User: What is the target, and how does the starting design sit on it?

Target, a Nudix hydrolase family protein from the Bacillus cereus group: MENVMQVRVTGILIEDEKVLLVKQKVANRNWSLPGGRVENGETLEEAMIREMREETGLEVKVKKLLYVCDKPNALPSLLHITFLLERIEGEIMLPSNEFDHNPIHDVQMVPIKDLS

Starting minibinder, 73 residues: SIRLFAKIILAFVKKLNKSPNLKEIEKKLKKVETVEELREVHKEFPKDIKSALLSLMGDPDIDPEGVRFYFFD

Backbone model:
Amino acid sequence: MENVMQVRVTGILIEDEKVLLVKQKVANRNWSLPGGRVENGETLEEAMIREMREETGLEVKVKKLLYVCDKPNALPSLLHITFLLERIEGEIMLPSNEFDHNPIHDVQMVPIKDLS
Amino acid sequence: SIRLFAKIILAFVKKLNKSPNLKEIEKKLKKVETVEELREVHKEFPKDIKSALLSLMGDPDIDPEGVRFYFFD
């Protein structure tokens, strides 16, 4: 069987000099950008919007592509796509237990402390 | 803008990275105004800064060896 590339999307949402981050339940994990795997049948934007609903409770739109990151020698090969986002509506809210394999424990807007 | 994005990268690197070389990378990132400049500064990132960026993307266990970044306007 061939190498099956894993495709992941992440998003950067900035408001009032703060960036939206999530924290996994797994021990020793730090805060990271919200996101996850692209599922079968989704466009990249659809996956990004779905992940934001699932992890943060927010409705967002994709403004632009910021960067891509790859590691072709991983098994499976890794492709990350990171978008700039804008909030359309909603307030941060963790979904209840509907995502049993979703490790997200906490969601916060975190100040960007070292600007200048 | 690309400058704001460079500042975001720096903030996350500083928050996640204990490298003593952070000041040098900070100075270079603060000067970035174009995507081409960001691409050049990125080539100088040491392994531990690349690991901090991977951790930011939710991949803290991925070995930074062979990882490539492509930045867009």
């Amino acid at each position: 069987m061939e190498n099956v590339m894993q495709v992941r999307v992440t998003g950067i949402l900035i408001e009032d000099e703060k960036v939206l981050l999530v924290k996994q339940k797994v021990a020793n994990r730090n805060w990271s950008l919200p996101g996850g795997r692209v599922e079968n049948g989704e466009t990249l934007e659809e996956a990004m919007i779905r992940e934001m609903r699932e992890e943060t409770g927010l409705e967002v739109k994709v403004k632009k592509l910021l960067y891509v990151c790859d590691k072709p020698n991983a098994l499976p090969s890794l492709l990350h796509i990171t978008f700039l986002l804008e909030r359309i509506e909603g307030e941060i809210m963790l979904p209840s237990n509907e995502f049993d394999h979703n490790p997200i424990h906490d969601v916060q807007m975190v100040p960007i402390k070292d600007l200048s | 803008s690309i400058r704001l994005f460079a500042k975001i990268i720096l903030a996350f690197v500083k928050k996640l990275n204990k490298s003593p070389n952070l000041k040098e990378i900070e100075k270079k990132l603060k000067k970035v105004e174009t995507v081409e400049e960001l691409r050049e500064v990125h080539k100088e990132f040491p392994k531990d800064i690349k690991s901090a960026l991977l951790s930011l993307m939710g991949d803290p266990d991925i070995d930074p060896e062979g990882v490539r970044f492509y930045f867009f306007d």

Model: Structures and outcomes here are computed rather than measured, with each effect drawn from comparing predicted interfaces. The binder's lone strand pairs with the target strand around Leu66 to Asp70. Its first helix lies against target Ile12, Ile14 and Tyr67, and its fourth reaches target Leu33, Tyr67, Cys69 and His80. The loop before its strand meets target Arg8, Arg29, Lys71 and His80.

User: Binder Val67 rests on target Lys71, and binder Phe69 on target Tyr67 and Cys69. Is a V67N, F69M variant predicted to bind weaker or stronger?

Model: Much weaker, most likely. No reliable pose emerges, so contacts cannot show which change matters.

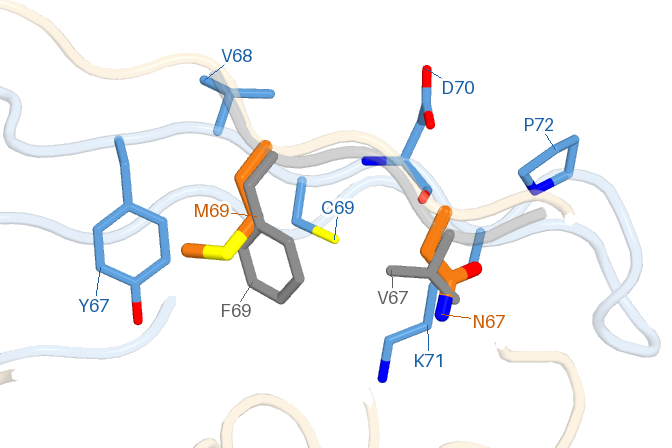
V67N and F69M near target Tyr67 to Pro72, with old side chains gray, new ones orange and target residues blue. The close-ups each come from a single predicted structure, whose polar contacts are dashed; the text counts only contacts that most of the models share.

User: Binder Lys30 has no stable contact, and Gly66 grazes target Asp70 and Lys71. Is K30L with G66F deleterious?

Model: Yes, it is predicted to be. Phe66 reaches target Asn73, but binder Asp63 and Glu65 lose their hydrogen bonds to target Lys71. Replacing glycine may reshape the loop.

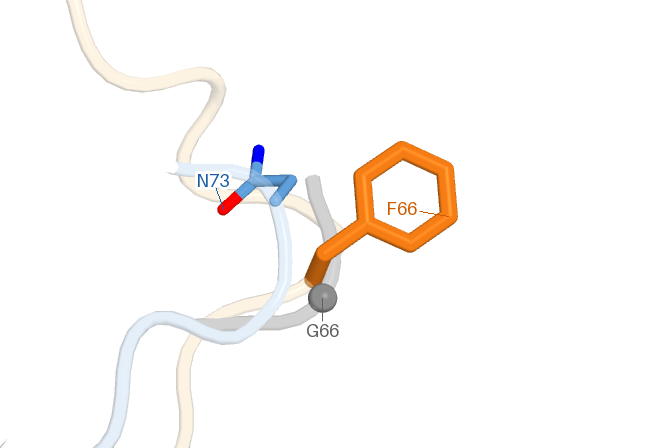
G66F beside target Asn73.

User: Binder Ala11 brushes target Ile112, Leu56 packs on target Leu33 and bonds to its backbone, and Gly66 is in the loop. Predict the consequence of A11K, L56T and G66Q.

Model: Probably far weaker engagement. There is no dependable pose, and the three effects cannot be separated.

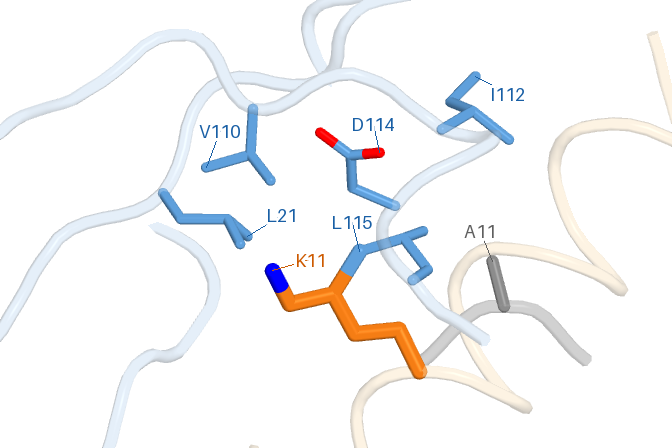
A11K near target Leu21, Ile112 and Leu115.

User: Binder Asp63 hydrogen-bonds to target Lys71, which Val67 also touches. Would swapping to D63E with V67F improve our hit?

Model: No, a predicted setback. Glu63 keeps the bond and Phe67 adds target Cys69, so the contacts leave the decline unexplained.

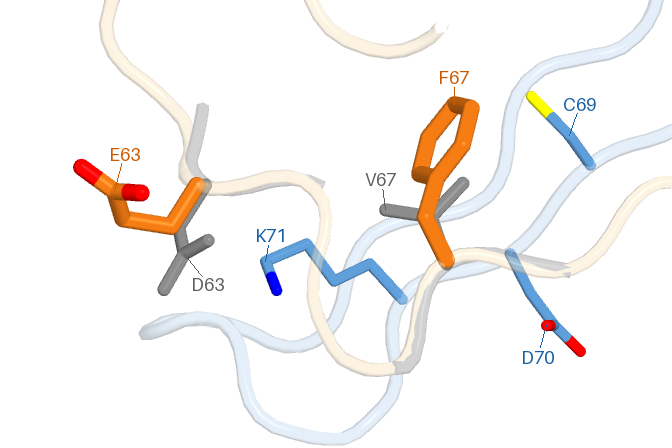
D63E and V67F near target Cys69 to Lys71.

User: Binder Lys14 has no stable contact, Leu56 lies on target Leu33, and Asp61 forms a salt bridge with target Arg29. Do K14D, L56M and D61S help or hurt?

Model: Neither, in the prediction. Asp14 touches target Ser116, Met56 keeps leucine's contacts, and the salt bridge disappears. That bridge seems dispensable, and methionine a workable substitute. The starting design remains the best design so far.

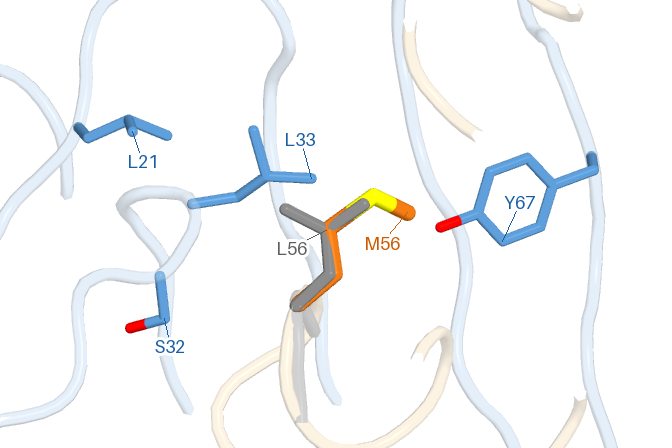
L56M near target Leu21, Ser32, Leu33 and Tyr67.

User: Binder Asp63 bonds to target Lys71, and Phe71 sits on target Tyr67. What happens with D63G and F71L?

Model: Binding probably deteriorates sharply, although both contacts persist. Leucine may match the tyrosine ring less well, or glycine may loosen the loop.

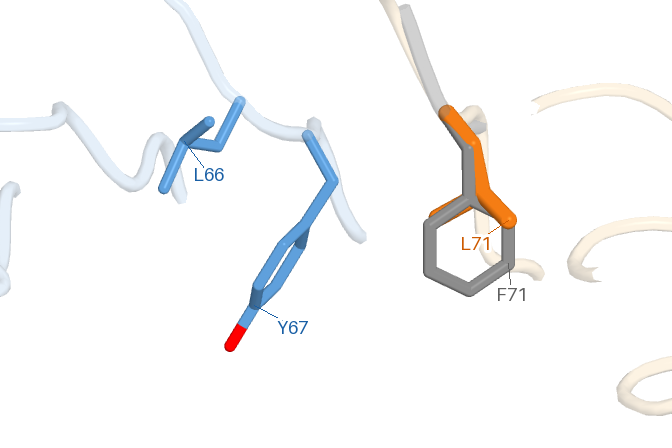
F71L beside target Leu66 and Tyr67.

User: Binder Ala11 only skims target Ile112, and Ile49, in the fourth helix, has no lasting contact. Is an A11G, I49V variant expected to bind weaker or stronger?

Model: Stronger, most likely, making it the best design so far. Gly11 skims target Leu115 and Ser116. Binder Leu4 and Ile8 gain target Ile112, and Ile8 also gains target Val19, while binder Asp73 loses its bond to target Lys64. The smaller side chains may let the first helix settle closer. Both changes carry forward.

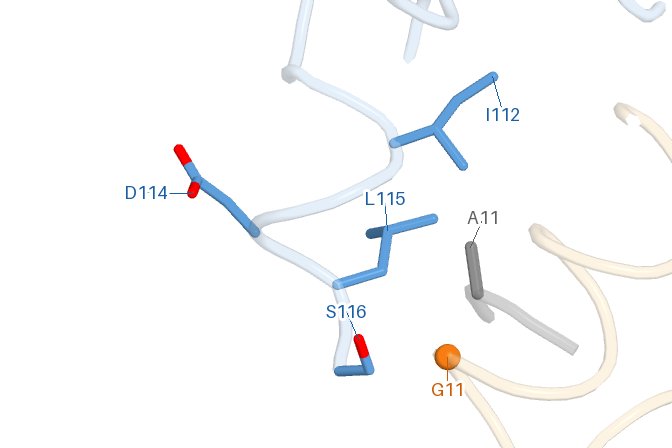
A11G near target Ile112, Leu115 and Ser116.

User: Binder Leu56 covers target Leu33, and Phe71 meets target Tyr67. Is L56G with F71L deleterious?

Model: Yes, severely so in the model. Gly56 keeps the backbone bond but loses the packing, and Leu71 still touches the tyrosine. Both variants containing F71L fare badly, which hints that the ring matters without isolating it.

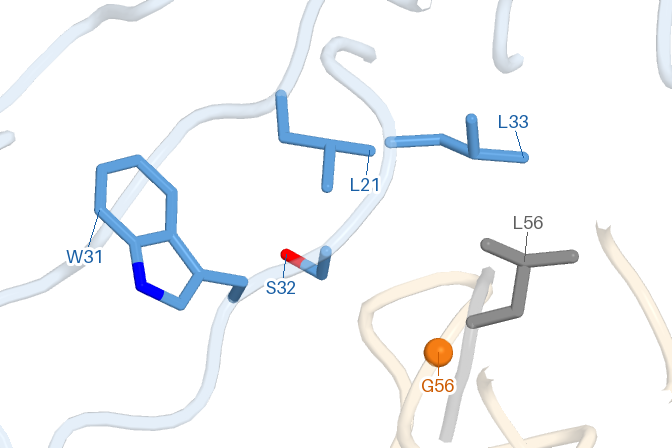
L56G near target Leu21, Trp31, Ser32 and Leu33.

User: Binder Phe12 now lies against target Leu21, Trp31 and Leu115, and Val67 against target Lys71. What follows from F12N and V67A?

Model: Probably much weaker engagement. Ala67 retains its contact, but Asn12 has none that lasts, and the binder loop loses other contacts with target Lys71. A small polar residue plausibly leaves Phe12's hydrophobic patch uncovered.

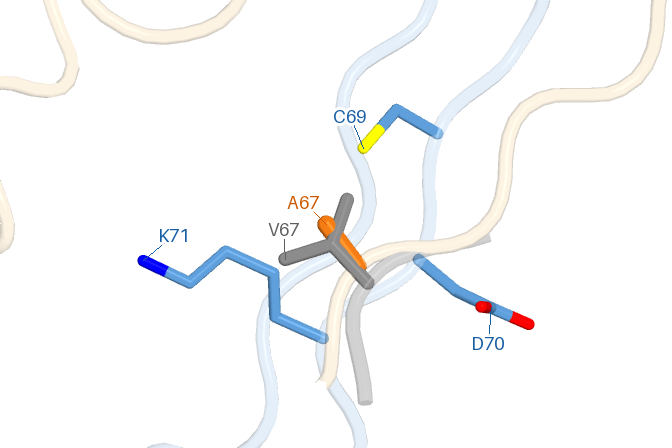
V67A near target Cys69 to Lys71.

User: Binder Phe5 touches target Ile12 and Tyr67, while Phe72 spans target Leu65 to Val68. Would F5Y with F72L improve our hit?

Model: No, a large predicted setback. Tyr5 adds a hydrogen bond to target Tyr67. Leu72 keeps the backbone bond to target Leu66 but packs only on Leu65, suggesting that the ring's broad coverage is missed.

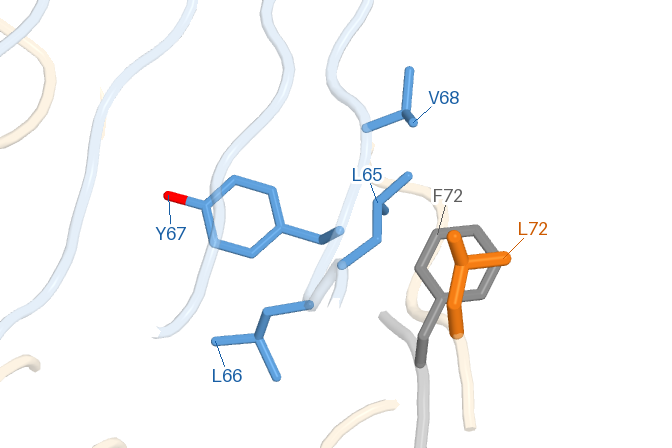
F72L beside target Leu65 to Val68.

User: Binder Phe12 and Phe72 cover those hydrophobic patches, and Ser55 grazes target Trp31 and Ser32. Do F12S, S55T and F72H help or hurt?

Model: They are expected to hurt. Thr55 reaches target Asn30, but Ser12 loses its patch and His72 packs only on target Leu65. The more polar replacements probably suit these surfaces poorly.

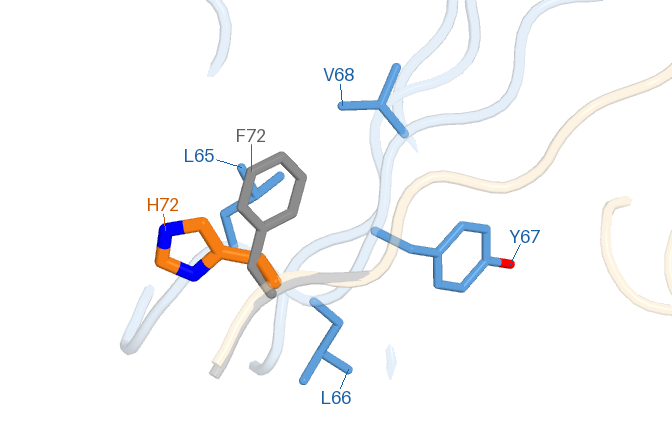
F72H beside target Leu65 to Val68.

User: Binder Leu54 lightly touches target Cys69, and Leu56 sits on target Leu33. What happens with L54F and L56D?

Model: Binding probably deteriorates greatly. The pose shifts, with Phe54 on target Cys69, Lys71, Leu78 and His80, and Asp56 forming a salt bridge with target Arg8. These gains apparently fail to repay leaving target Leu33 and disturbing the binder's first helix.

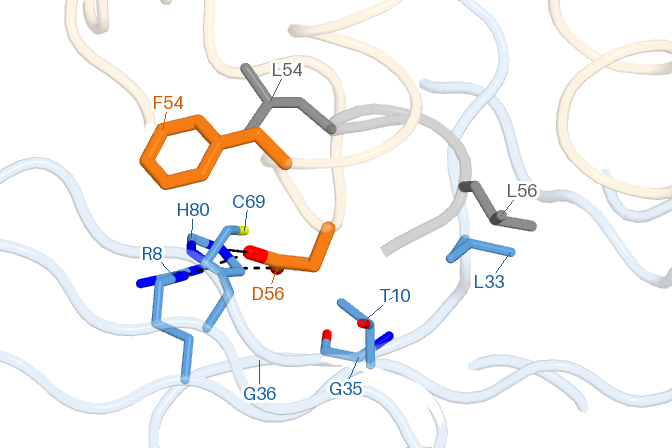
L54F and L56D near target Arg8, Leu33, Cys69 and His80, with the old binder overlaid on the new pose.

User: Binder Ile8 contacts target Ile14, Val19, Ile112 and Leu115. Lys15 brushes that same Leu115, and Leu56 covers target Leu33. Is the variant with I8A, K15R and L56A predicted to bind weaker or stronger?

Model: Weaker, most likely. Arg15 reaches target Trp31, but Ala8 merely grazes target Ile112 and Ala56 keeps only its backbone bond. Alanine seems too short to supply the lost packing.

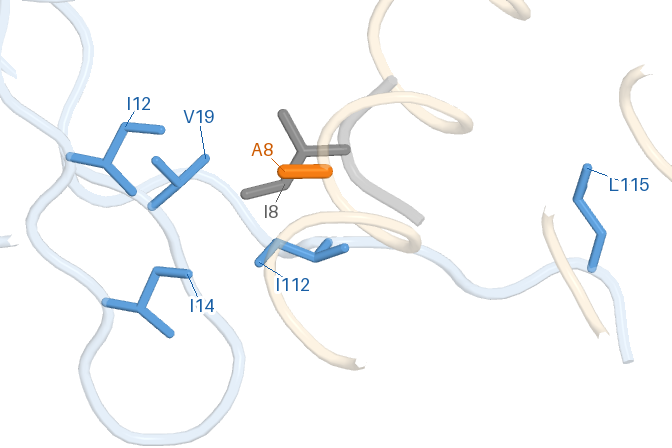
I8A near target Ile14, Val19, Ile112 and Leu115.

User: Binder Asp59 has a salt bridge to target Arg8 and a hydrogen bond to target His80. Asp63 bonds to target Lys71. Is D59L with D63L deleterious?

Model: No, it is predicted to be advantageous, and both changes join the best design so far. Leu59 packs against target Arg8 and Leu78, while Leu63 keeps the bond, which uses the backbone. Nonpolar packing may serve better here than a charge that must shed water, though neither change is tested alone.

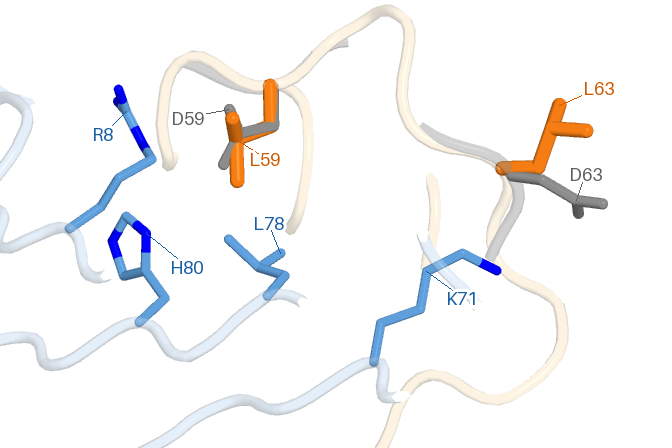
D59L and D63L near target Arg8, Lys71, Leu78 and His80.

User: Binder Leu54 grazes target Cys69, Leu59 rests on target Arg8 and Leu78, and Glu65 bonds to target Lys71. Predict the consequence of L54M, L59F and E65N.

Model: Probably far weaker engagement. Met54 stays peripheral, Phe59 adds target His80, and Asn65 adds a bond to target Asn73. Those contacts offer no clear explanation.

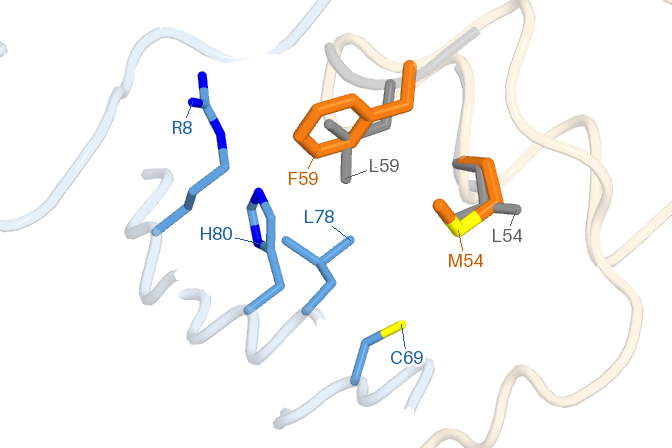
L54M and L59F near target Arg8, Cys69, Leu78 and His80.

User: Binder Ser1 and Lys31 have no stable contacts, and Asp73 skims target Lys64 and Leu65. Would S1M, K31A and D73N improve our hit?

Model: Yes, a predicted improvement, and all three enter the best design so far. Met1 reaches target Leu84, Ala31 makes no contact, and Asn73 skims target Lys64. Binder Leu4 gains target Glu17 and Ile112, and Leu53 gains target Tyr67, though Leu59 and Ile62 lose contacts. Methionine may extend the hydrophobic face, but the credit is shared.

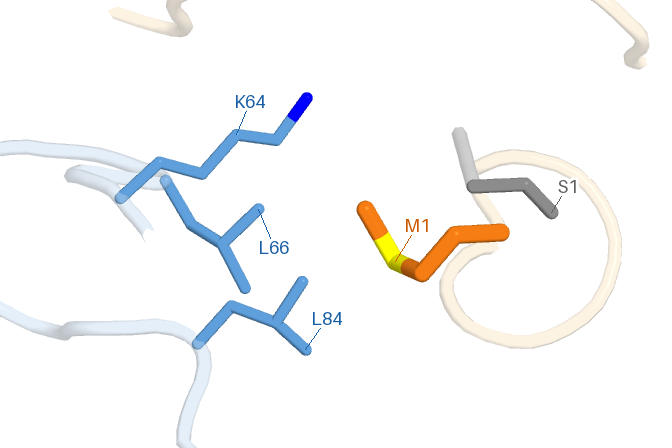
S1M near target Lys64, Leu66 and Leu84.

User: Binder Lys14 now touches target Ser116, Glu65 bonds to target Lys71, and Phe72 spans target Leu65 to Val68. Do K14E, E65N and F72M help or hurt?

Model: They probably hurt badly. Glu14 keeps its contact, Asn65 loses its bond, and Met72 misses target Tyr67. Every replacement for Phe72 loses that tyrosine, which may contribute, though E65N also appears in an earlier poor variant.

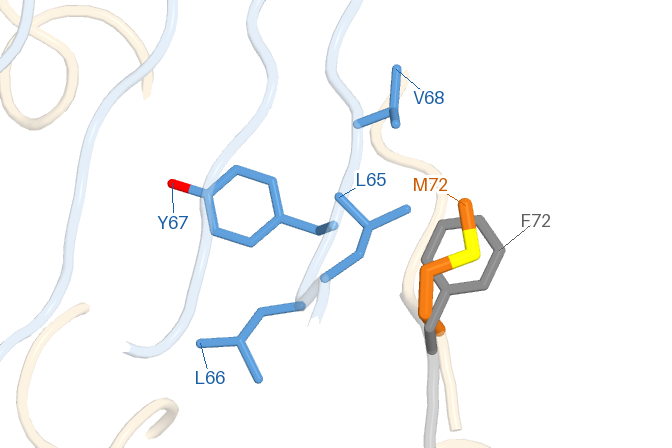
F72M beside target Leu65 to Val68.

User: Binder Leu56 still lies on target Leu33, and Val67 on target Lys71. What happens with L56G and V67I?

Model: Binding probably deteriorates steeply, and no trustworthy pose forms. Glycine offers no side chain for packing and can destabilize a helix, but V67I may contribute too.

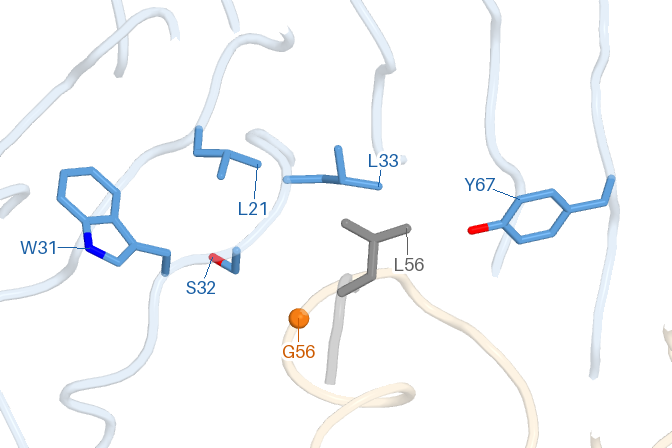
L56G near target Leu21, Trp31, Leu33 and Tyr67.

User: Binder Phe45, in a loop, has no stable target contact, and Asn73 grazes target Lys64. Is an F45L, N73D variant expected to bind weaker or stronger?

Model: Much weaker, most likely. Asp73 regains a backbone bond to target Lys64, but binder Ile8 loses target Ile14 and Val19. Since earlier leading designs carry Asp73, Phe45 may be supporting the binder's fold, though that is an inference.

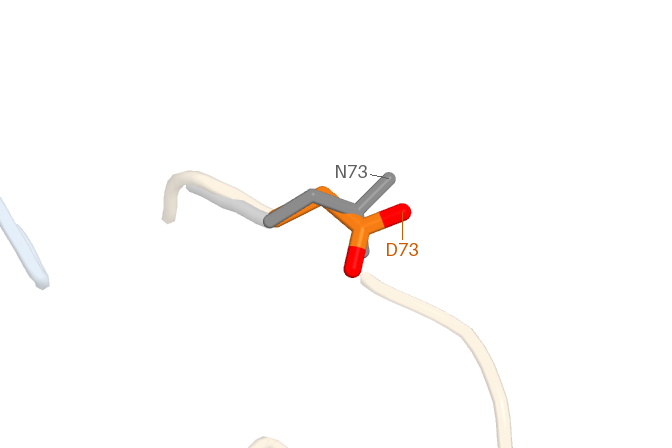
Close-up of N73D, with no target residue near enough to draw.

User: Which design is best overall?

Model: The one carrying S1M, A11G, K31A, I49V, D59L, D63L and D73N. It is predicted to bind far better than the start, with a confidently modelled interface.

Final sequence: MIRLFAKIILGFVKKLNKSPNLKEIEKKLKAVETVEELREVHKEFPKDVKSALLSLMGLPDILPEGVRFYFFN

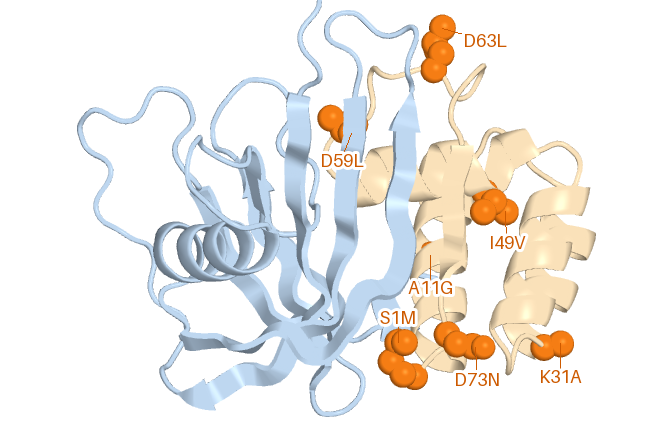
The final complex, with the target pale blue, the binder pale orange and changed side chains as orange spheres.

User: What does this target want from a binder?

Model: The predictions favor a paired strand flanked by hydrophobic packing. Binder Arg68, Tyr70 and Phe72 make backbone bonds to target Asp70, Val68 and Leu66. Target Tyr67 is a hub, met by binder Phe5, Leu53, Met57, Phe69, Phe71 and Phe72, with rings favored along the strand.

The binder's first helix needs sizeable nonpolar residues at 8 and 12, facing target Ile14, Val19, Ile112 and Leu115. It appears to suit glycine at 11 and methionine at 1. Binder position 56 favors leucine or methionine against target Leu33. In the binder's loop, leucines at 59 and 63 do well together, while Glu65, Gly66 and Val67 are best kept near target Lys71.

The predictions discourage shrinking the hydrophobic anchors, making them polar, or assuming that extra contacts mean better binding. Because every variant combines changes, each single-position preference remains an inference.